A nanobody against a DUF7848 domain-containing protein

The starting design is a 123-residue nanobody that sets all three of its binding loops, CDR1 to CDR3, against a DUF7848 domain-containing protein from Streptomycetaceae. It sits across a patch of strands and an adjoining loop. The structures described here are generated by computer, and every effect on binding is a prediction drawn from them, with nothing measured.

The target sequence, which may be one domain of the protein: MGLTRRYRHMNWTATPDLEPDAPPTLHLFQCNGENEQGILCGQQSAAGEDFEAARGWSFQHLQTNPDHRSYSHVLSRPWRMLPEIEPGPEPIVPLSDTAHG

The starting nanobody sequence: EVQLVESGGGLVQPGGSLRLSCAASGFPIFMSAMSWVRQAPGKGLEWIGVIYVLGNTNYNPSLKSLVTISRDNSKNTLYLQMNSLRAEDTATYYCARNAASSDSYGTLGLDIWGQGTTVTVSS

In silico complex, binder last:
């Protein structure tokens, strides 16, 4: 007999993953410019925990590639979904920016 | 410790297909551009292609119709799918991590290399 019916009353919270073994938030910047042959440059900063170091790479890259003005900021941020002990049926409001963007 | 280990090489018939794997440890492959390179017996290194962090790829134009690079971030593994193999595709195949800056690091701007896996295409 399966117990499959009844997980739909779990309330969940999404939070940055703060477990001791969680990987860190990493940042990089990638150049979206094109090379002389019209192919994506794709050069990137080192991935690292220091956002400003990653962003700083983009200025250095621009100095040697002045036509490469478009960049992507890429990040990896670990998150966890945590179940809550249910005191009631009210929805959980996320702690993050309401715009997600 | 940073390491790349290729596998999946072997003997394959002409016209056949093969998927090579490259298991990475010590760094997350989804935060690096990753390349495949090959070396046929008695020849120099030939760049095959690259997959960038955002998932787009560039290929050596001479090989573009034969190969596809992909990755599985949950397994920290890079793949090379090769199709319609010919005798001239016999080579040792290497995966490698692209250096993070425009400065040259290591061979071909690739700073970490695997040991290679050998593919032999023969009837």
């Amino acid at each position: 007999m399966g117990l499959t019916r009844r997980y739909r009353h779990m309330n969940w919270t999404a939070t940055p993953d703060l477990e001791p073994d969680a990987p860190p938030t990493l940042h990089l910047f990638q150049c979206n410019g094109e090379n002389e042959q019209g192919i994506l440059c794709g050069q990137q900063s080192a991935a690292g925990e220091d956002f400003e170091a990653a962003r700083g790479w983009s200025f250095q890259h621009l100095q040697t590639n002045p036509d490469h003005r478009s960049y992507s900021h890429v990040l990896s941020r670990p998150w966890r979904m945590l179940p809550e002990i249910e005191p009631g049926p009210e929805p959980i409001v996320p702690l993050s920016d309401t715009a997600h963007g | 410790e940073v390491q790349l280990v290729e596998s999946g090489g072997g003997l394959v018939q002409p016209g056949g297909s093969l998927r090579l794997s490259c298991a990475a440890s010590g760094f997350p492959i989804f935060m690096s551009a990753m390349s495949w390179v090959r070396q046929a017996p008695g020849k120099g290194l030939e760049w095959i292609g690259v997959i960038y962090v955002l998932g787009n790829t560039n290929y050596n134009p001479s090989l573009k119709s034969l190969v596809t690079i992909s990755r599985d971030n949950s397994k920290n593994t890079l793949y090379l799918q090769m199709n319609s193999l010919r005798a001239e595709d016999t080579a040792t195949y290497y995966c490698a991590r692209n250096a993070a800056s425009s400065d040259s690091y290591g061979t071909l701007g690739l700073d970490i290399w695997g040991q290679g896996t050998t593919v032999t295409v023969s009837s």

Residues are numbered sequentially along each chain, without an antibody numbering scheme. In CDR1, Phe30 rests on target Ser76, while Met31 lies against target Leu26, Leu28, Ala47 and Ser76. The backbones of nanobody Met31 and Ala33 form hydrogen bonds to target Gln44. In CDR2, Tyr52 covers target Leu40 and Gly42, Val53 meets target Leu28 and Val74, and Leu54 also leans on that valine. CDR3 places Ala100 against target Ala46. Each mutant is made from and compared with the baseline, the best design so far, and all mutations are in the nanobody.

With methionine in place of Asn58, the modelled interaction gets weaker. This CDR2 asparagine only grazes target Ile39 and Leu40, and the mutant has no reliable placement on the target. A longer, nonpolar side chain may suit this edge of the site poorly, though such faint contacts do little to explain the loss.

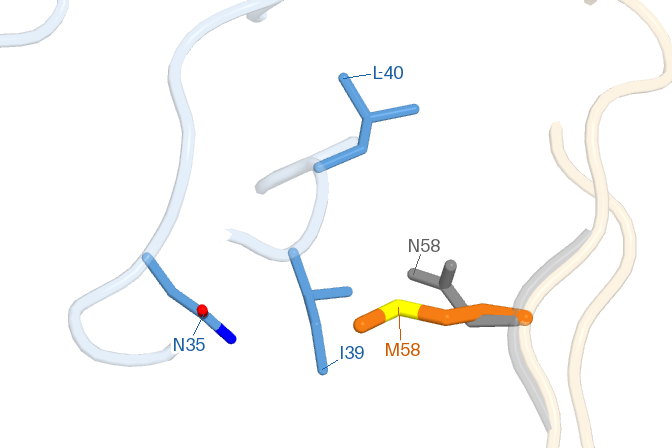
Methionine in place of Asn58, laid onto the earlier design's pose near target Asn35, Ile39 and Leu40, with the old side chain gray, the new one orange and target residues blue. In every panel, a dashed line is a polar contact in that particular model; a bond that most other predictions lack is treated as absent in the text.

Leucine in place of Tyr52, together with phenylalanine in place of Ser102, weakens the modelled interaction. In the baseline the tyrosine lies on target Leu40 and Gly42, while the CDR3 serine just reaches target Gln43 and His61. The mutant's position is too uncertain to describe new contacts. Removing a ring from one site or adding one at the other could be responsible.

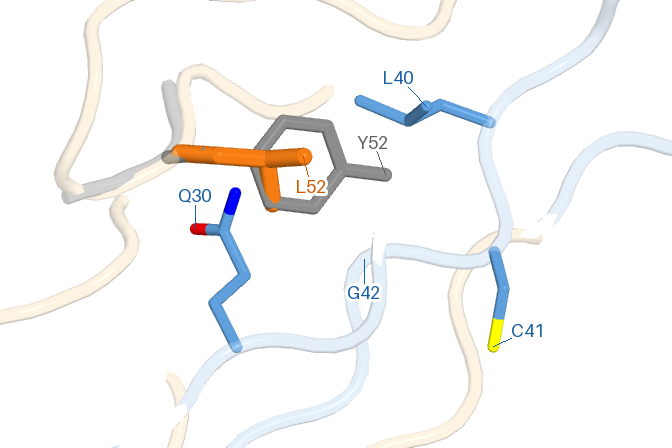
Leucine in place of Tyr52, with target Gln30, Leu40, Cys41 and Gly42.

Proline in place of Ala100 leaves the modelled interaction about the same. The alanine touches target Ala46, and proline keeps that contact while extending to target Ser45. There appears to be room for its compact ring, but the extra contact brings no clear predicted benefit, and alanine stays.

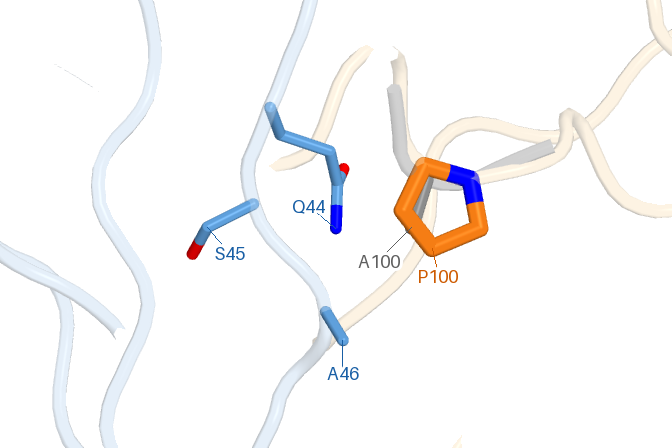
Proline in place of Ala100, beside target Gln44, Ser45 and Ala46.

A mutant with tryptophan in place of Val53 has a weaker modelled interaction. Valine sits against Leu28 and Val74, two nonpolar side chains on the target's strands. With tryptophan, no dependable arrangement of the complex emerges. Its double ring is probably too bulky for a spot that a short, branched side chain already fills.

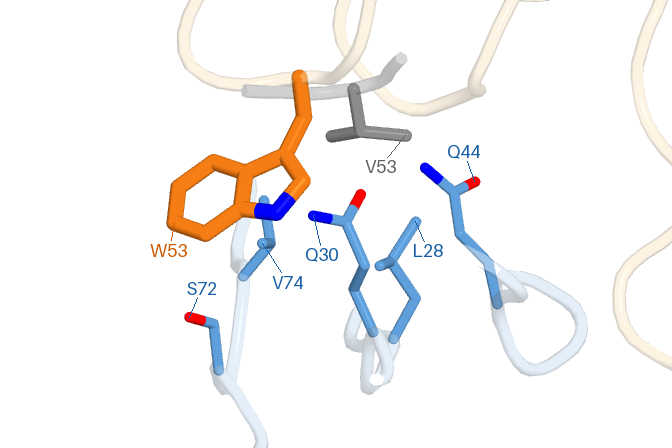
Tryptophan in place of Val53, among target Leu28, Gln30, Gln44, Ser72 and Val74.

Lysine in place of Ser32 also makes the modelled interaction weaker. The serine makes only glancing contact with target Gln44, but it lies between nanobody Met31 and Ala33, whose backbones both bond to that glutamine. The mutant cannot be placed with confidence. One possibility is that a long, charged side chain disturbs this closely held stretch of CDR1.

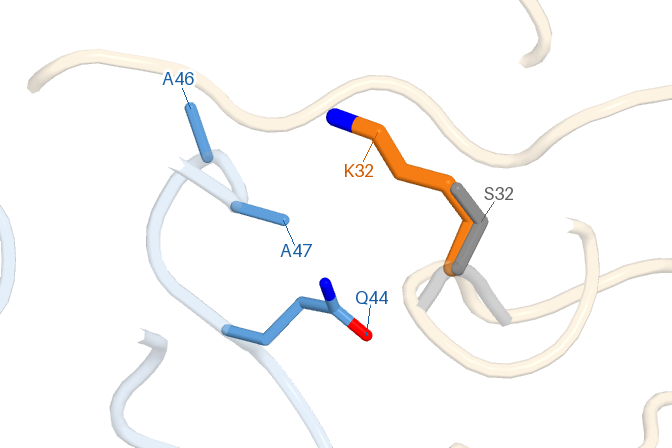
Lysine in place of Ser32, laid onto the earlier design's pose near target Gln44, Ala46 and Ala47.

When glycine in place of Ser32 is paired with leucine in place of Ala100, the modelled interaction weakens. The original residues lie by target Gln44 and Ala46 respectively, and where their replacements sit is unresolved. Glycine could loosen CDR1, or leucine could crowd the target loop, but the two effects cannot be separated here.

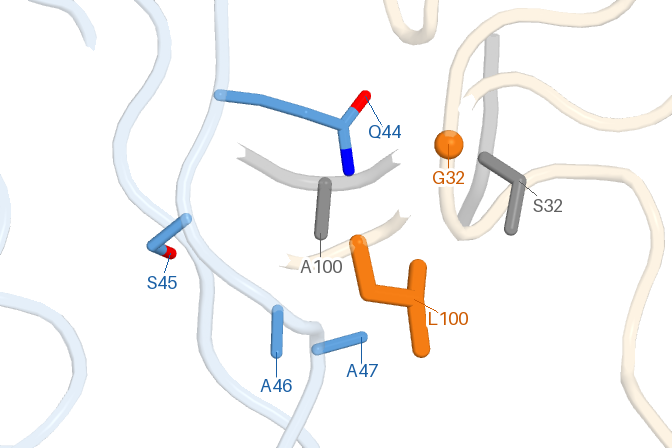
Leucine in place of Ala100 and glycine in place of Ser32, laid onto the earlier design's pose along target Gln44 to Ala47.

Leucine in place of Val53 gives a weaker modelled interaction. The mutation preserves the nonpolar character that suits target Leu28 and Val74, yet it yields no trustworthy model of the complex. Leucine is one carbon larger and branches farther from the backbone, so the result suggests that shape matters here as well as hydrophobicity.

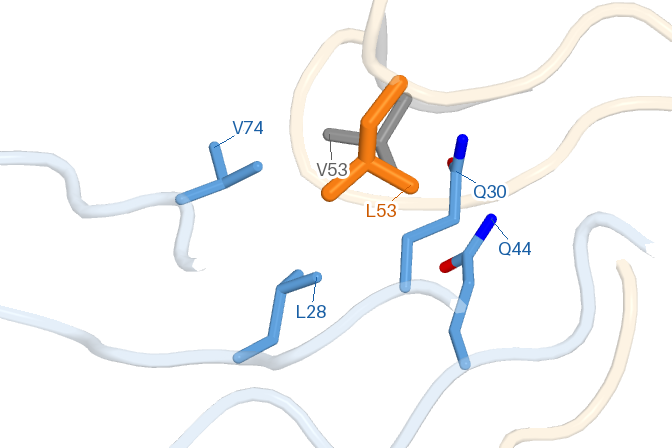
Leucine in place of Val53, with target Leu28, Gln30, Gln44 and Val74.

With glutamine in place of Tyr52, the modelled interaction loses strength. Tyrosine offers a broad face to target Leu40 and Gly42, whereas the contacts of glutamine cannot be established. Glycine has no side chain and leaves the target backbone open to a flat ring, and a flexible polar side chain is probably a poor substitute on that surface.

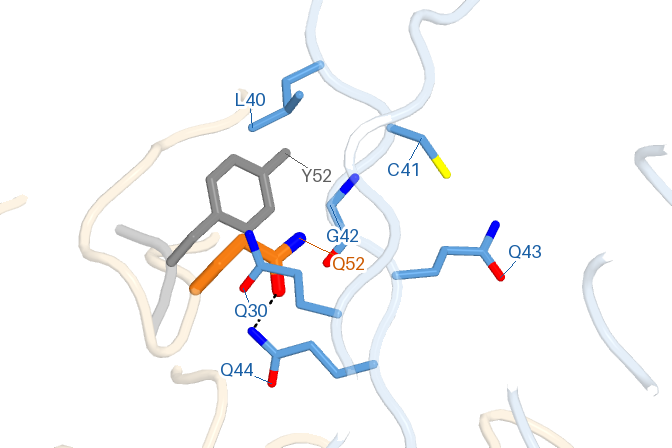
Glutamine in place of Tyr52, with target Gln30 and the stretch from Leu40 to Gln44.

Tyrosine in place of Val53 weakens the modelled interaction, and the starting design remains the baseline. The fit of valine against target Leu28 and Val74 gives way to an uncertain placement. As with tryptophan and leucine, the likely difficulty is too much side chain for the space.

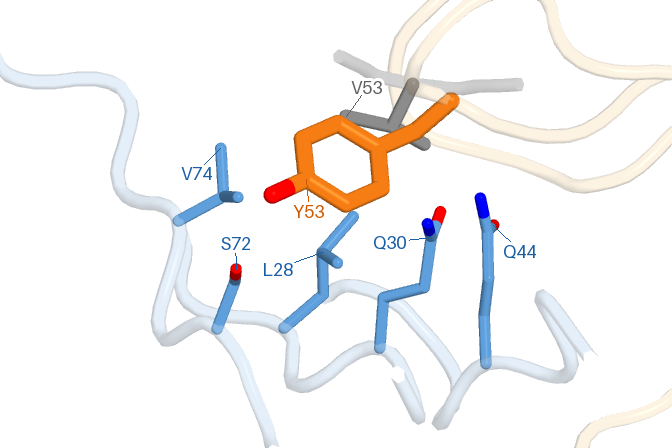
Tyrosine in place of Val53, among target Leu28, Gln30, Gln44, Ser72 and Val74.

With glycine in place of Ser101 and arginine in place of Ser104, the modelled interaction gets stronger. Before these CDR3 mutations, Ser101 only brushes target Gln43, Gln44 and Trp57, and Ser104 has no consistent partner. Afterwards, Gly101 forms a hydrogen bond from its own backbone to that of target Gln44, and the backbone of Arg104 bonds to target Gln43. Nanobody Tyr52 also gains a hydrogen bond to the backbone of target Cys41.

Glycine can adopt backbone angles that other residues resist, and it may let CDR3 settle closer to the target loop. Since the mutations arrive together, however, the gain belongs to the pair. Both enter the baseline.

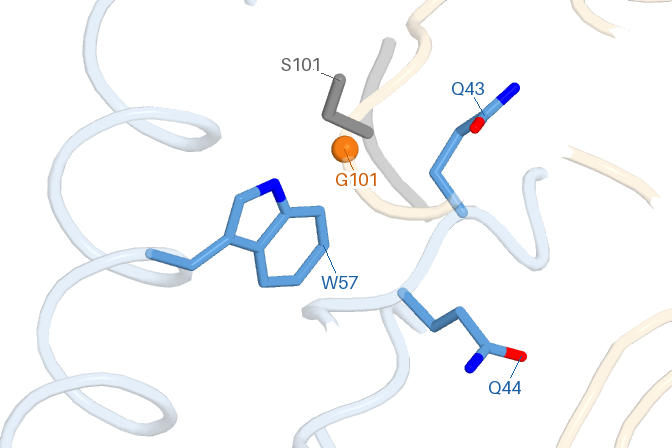
Glycine in place of Ser101, with target Gln43, Gln44 and Trp57.

Asparagine in place of Val53 makes the modelled interaction much weaker. In this baseline the valine lies against target Leu28 and Val74, and its backbone bonds to target Gln30. The mutant finds no well-defined position. Asparagine is close to valine in size, so the likely cost comes from putting a flat, polar amide against nonpolar side chains.

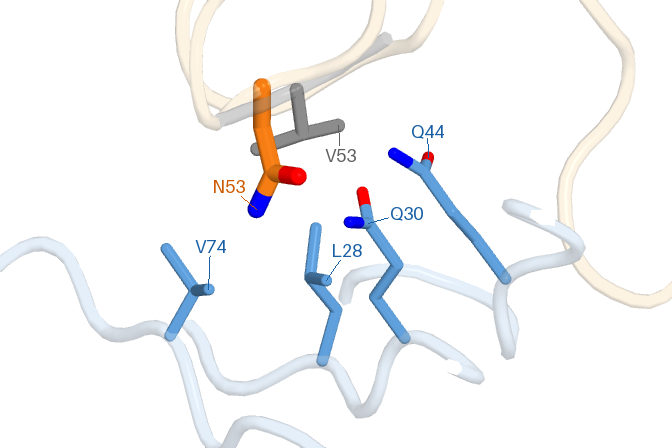
Asparagine in place of Val53, with target Leu28, Gln30, Gln44 and Val74.

Methionine in place of Asn58, now on the baseline with the altered CDR3, sharply weakens the modelled interaction. Here the asparagine forms a hydrogen bond to the backbone of target Leu40, and the mutant again lacks a reliable placement. Methionine has no amide with which to make that bond, which may be why the mutation costs more than it does in the starting design.

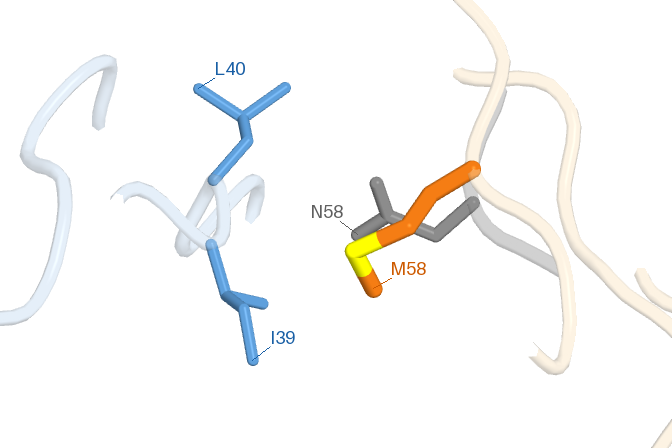
Methionine in place of Asn58, beside target Ile39 and Leu40.

Threonine in place of Arg104 strengthens the modelled interaction. Arginine bonds to target Gln43 through its backbone, whereas threonine rests against that glutamine and forms a hydrogen bond to the backbone of target Cys41. Nanobody Ala100 also gains contact with target Ser45. CDR2 gives something up: Tyr52 loses its bond to target Cys41, and target Gln30 loses both its bond to Val53 and its contact with Leu54.

A short side chain with a hydroxyl seems better matched to the nearby target backbone than a long, charged one, enough to offset those losses. Thr104 is carried forward.

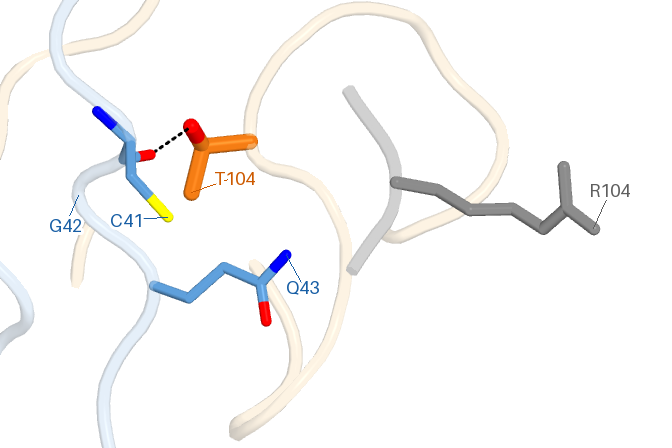
Threonine in place of Arg104, with the old binder laid onto the new pose beside target Cys41, Gly42 and Gln43.

With leucine in place of Gly101, the modelled interaction becomes far weaker. Glycine pairs its backbone with that of target Gln44, and no convincing complex is found for the mutant. Such a close approach probably leaves little room for a side chain, a reading consistent with the absence of this bond when serine occupies the position.

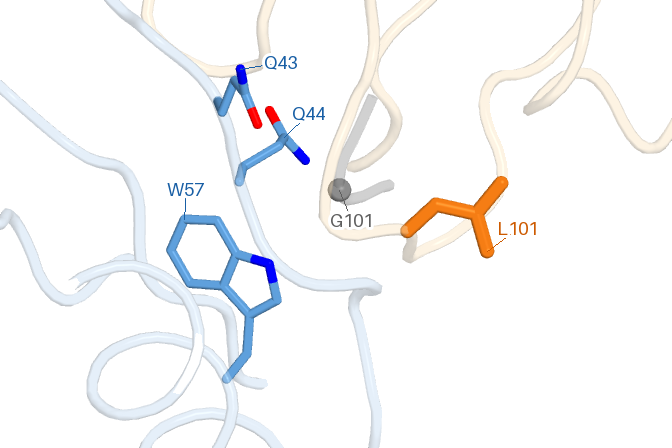
Leucine in place of Gly101, with target Gln43, Gln44 and Trp57.

Leucine in place of Pro28 leaves the modelled interaction essentially unchanged. This CDR1 proline skims target Leu26, and its replacement skims both Leu26 and Ser76 of the target. The position seems too peripheral for added nonpolar surface to count, and the baseline keeps proline.

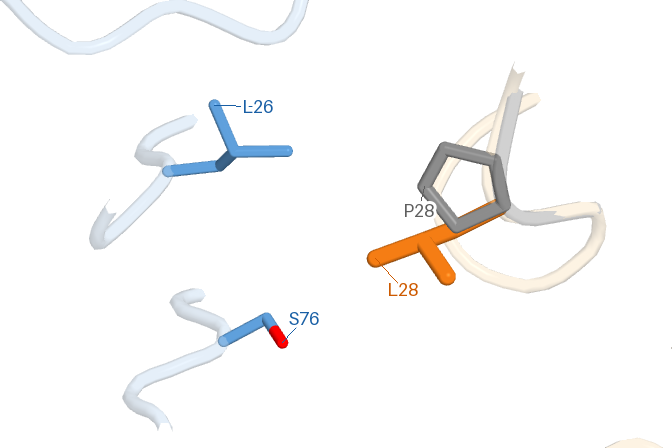
Leucine in place of Pro28, near target Leu26 and Ser76.

With valine in place of Ser32, the modelled interaction holds about steady. Both residues make only marginal contact with target Gln44. The serine hydroxyl thus appears dispensable in this baseline, and the earlier loss with lysine may reflect length or charge. Serine is retained.

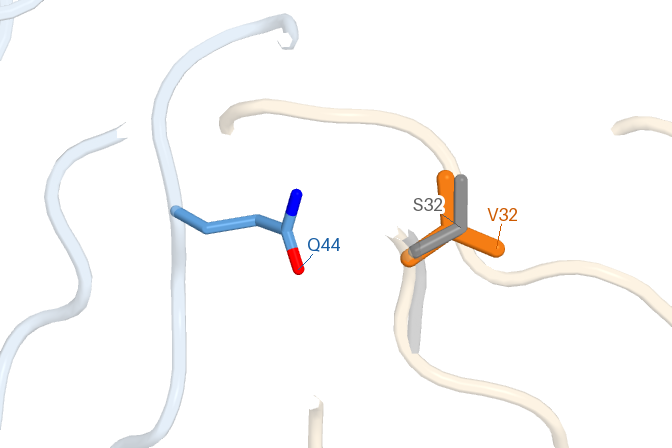
Valine in place of Ser32, beside target Gln44.

Phenylalanine in place of Tyr52 yields a stronger modelled interaction. Both rings lie on target Leu40 and Gly42, and in the mutant, nanobody Asn58 gains contact with target Ile39. The mutation removes only the hydroxyl, which has had no bond to target Cys41 since Thr104 entered the nanobody. Shedding a polar group that lacks a target partner may lower the cost of excluding water while preserving the flat contact. Phe52 joins the baseline.

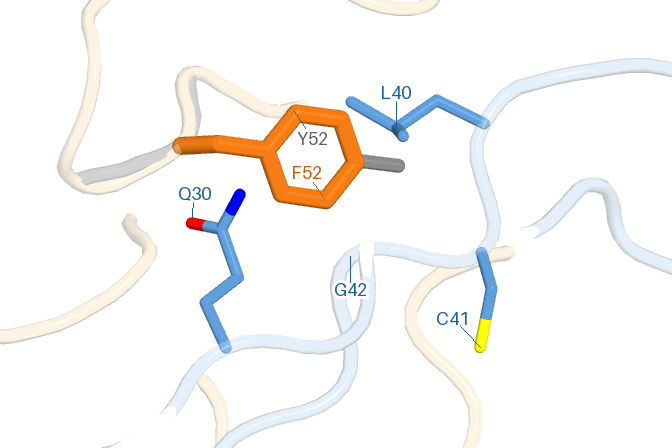
Phenylalanine in place of Tyr52, with target Gln30, Leu40, Cys41 and Gly42.

Glutamine in place of Asn56 makes the modelled interaction stronger. At this CDR2 position, the old and new residues both rest on target Leu40, so the contacts do not explain the gain. The extra methylene may simply allow a more comfortable fit. Gln56 is kept.

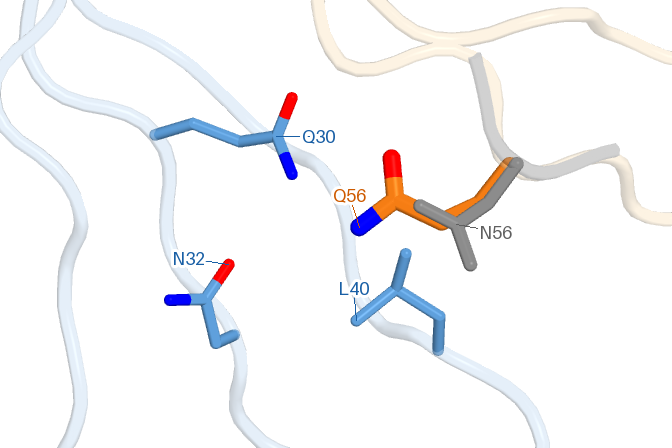
Glutamine in place of Asn56, with target Gln30, Asn32 and Leu40.

A mutant with isoleucine in place of Asn58 shows a weaker modelled interaction. The hydrogen bond from asparagine to the backbone of target Leu40 disappears, and isoleucine scarcely reaches target Ile39. In CDR3, Thr104 gains contact with target Gly42 and Tyr105 bonds to the backbone of target Leu40, but these additions do not make up the difference. Together with the methionine mutants, this suggests a preference for a polar amide over a nonpolar side chain, and asparagine stays.

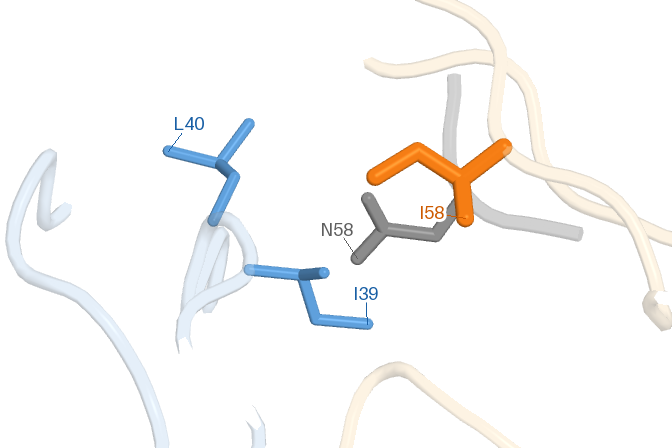
Isoleucine in place of Asn58, beside target Ile39 and Leu40.

The best design overall carries phenylalanine in place of Tyr52, glutamine in place of Asn56, glycine in place of Ser101 and threonine in place of Ser104. Its modelled interaction is far stronger than that of the starting design, and its interface is predicted with moderate confidence.

Its sequence is: EVQLVESGGGLVQPGGSLRLSCAASGFPIFMSAMSWVRQAPGKGLEWIGVIFVLGQTNYNPSLKSLVTISRDNSKNTLYLQMNSLRAEDTATYYCARNAAGSDTYGTLGLDIWGQGTTVTVSS

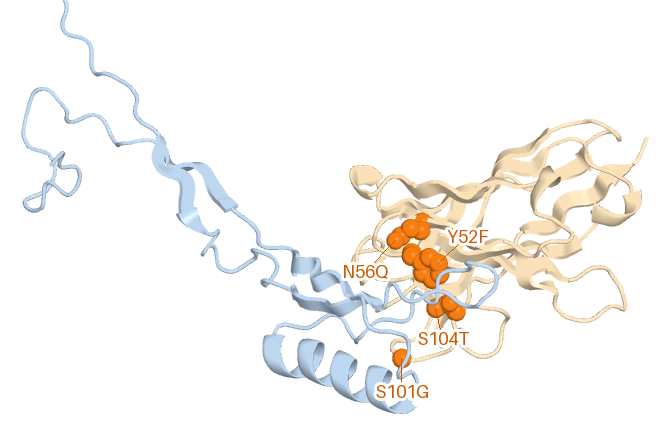
The whole final complex, with the target pale blue, the nanobody pale orange and the side chains that differ from the start shown as orange spheres.

Against this target, the predictions favor a binder that fits nonpolar side chains to the strands and makes close hydrogen bonds along the loop from Leu40 to Gln44. On the strands, nanobody Phe30, Met31, Val53 and Leu54 cover target Leu26, Leu28, Gln30, Val74 and Ser76. Of these four, only position 53 is tested by mutation, and it favors the small, branched, nonpolar valine over every replacement tried.

Along the loop, target Gln44 is the central partner, bonding to the backbones of nanobody Met31, Ala33 and Gly101. The favored binder has glycine at 101, a short hydrogen-bonding threonine at 104 for the backbone of target Cys41, and asparagine at 58 for the backbone of target Leu40. It lays a plain aromatic ring at 52 over target Leu40 to Gly42, with glutamine at 56 also against that leucine. A compact alanine or proline serves at 100.

The predictions argue against larger or polar side chains at binder position 53, loss of the ring at 52, nonpolar replacements at 58, bulk at 101 and lysine at 32. Extra nonpolar surface at the lightly engaged positions 28 and 32 brings no predicted gain.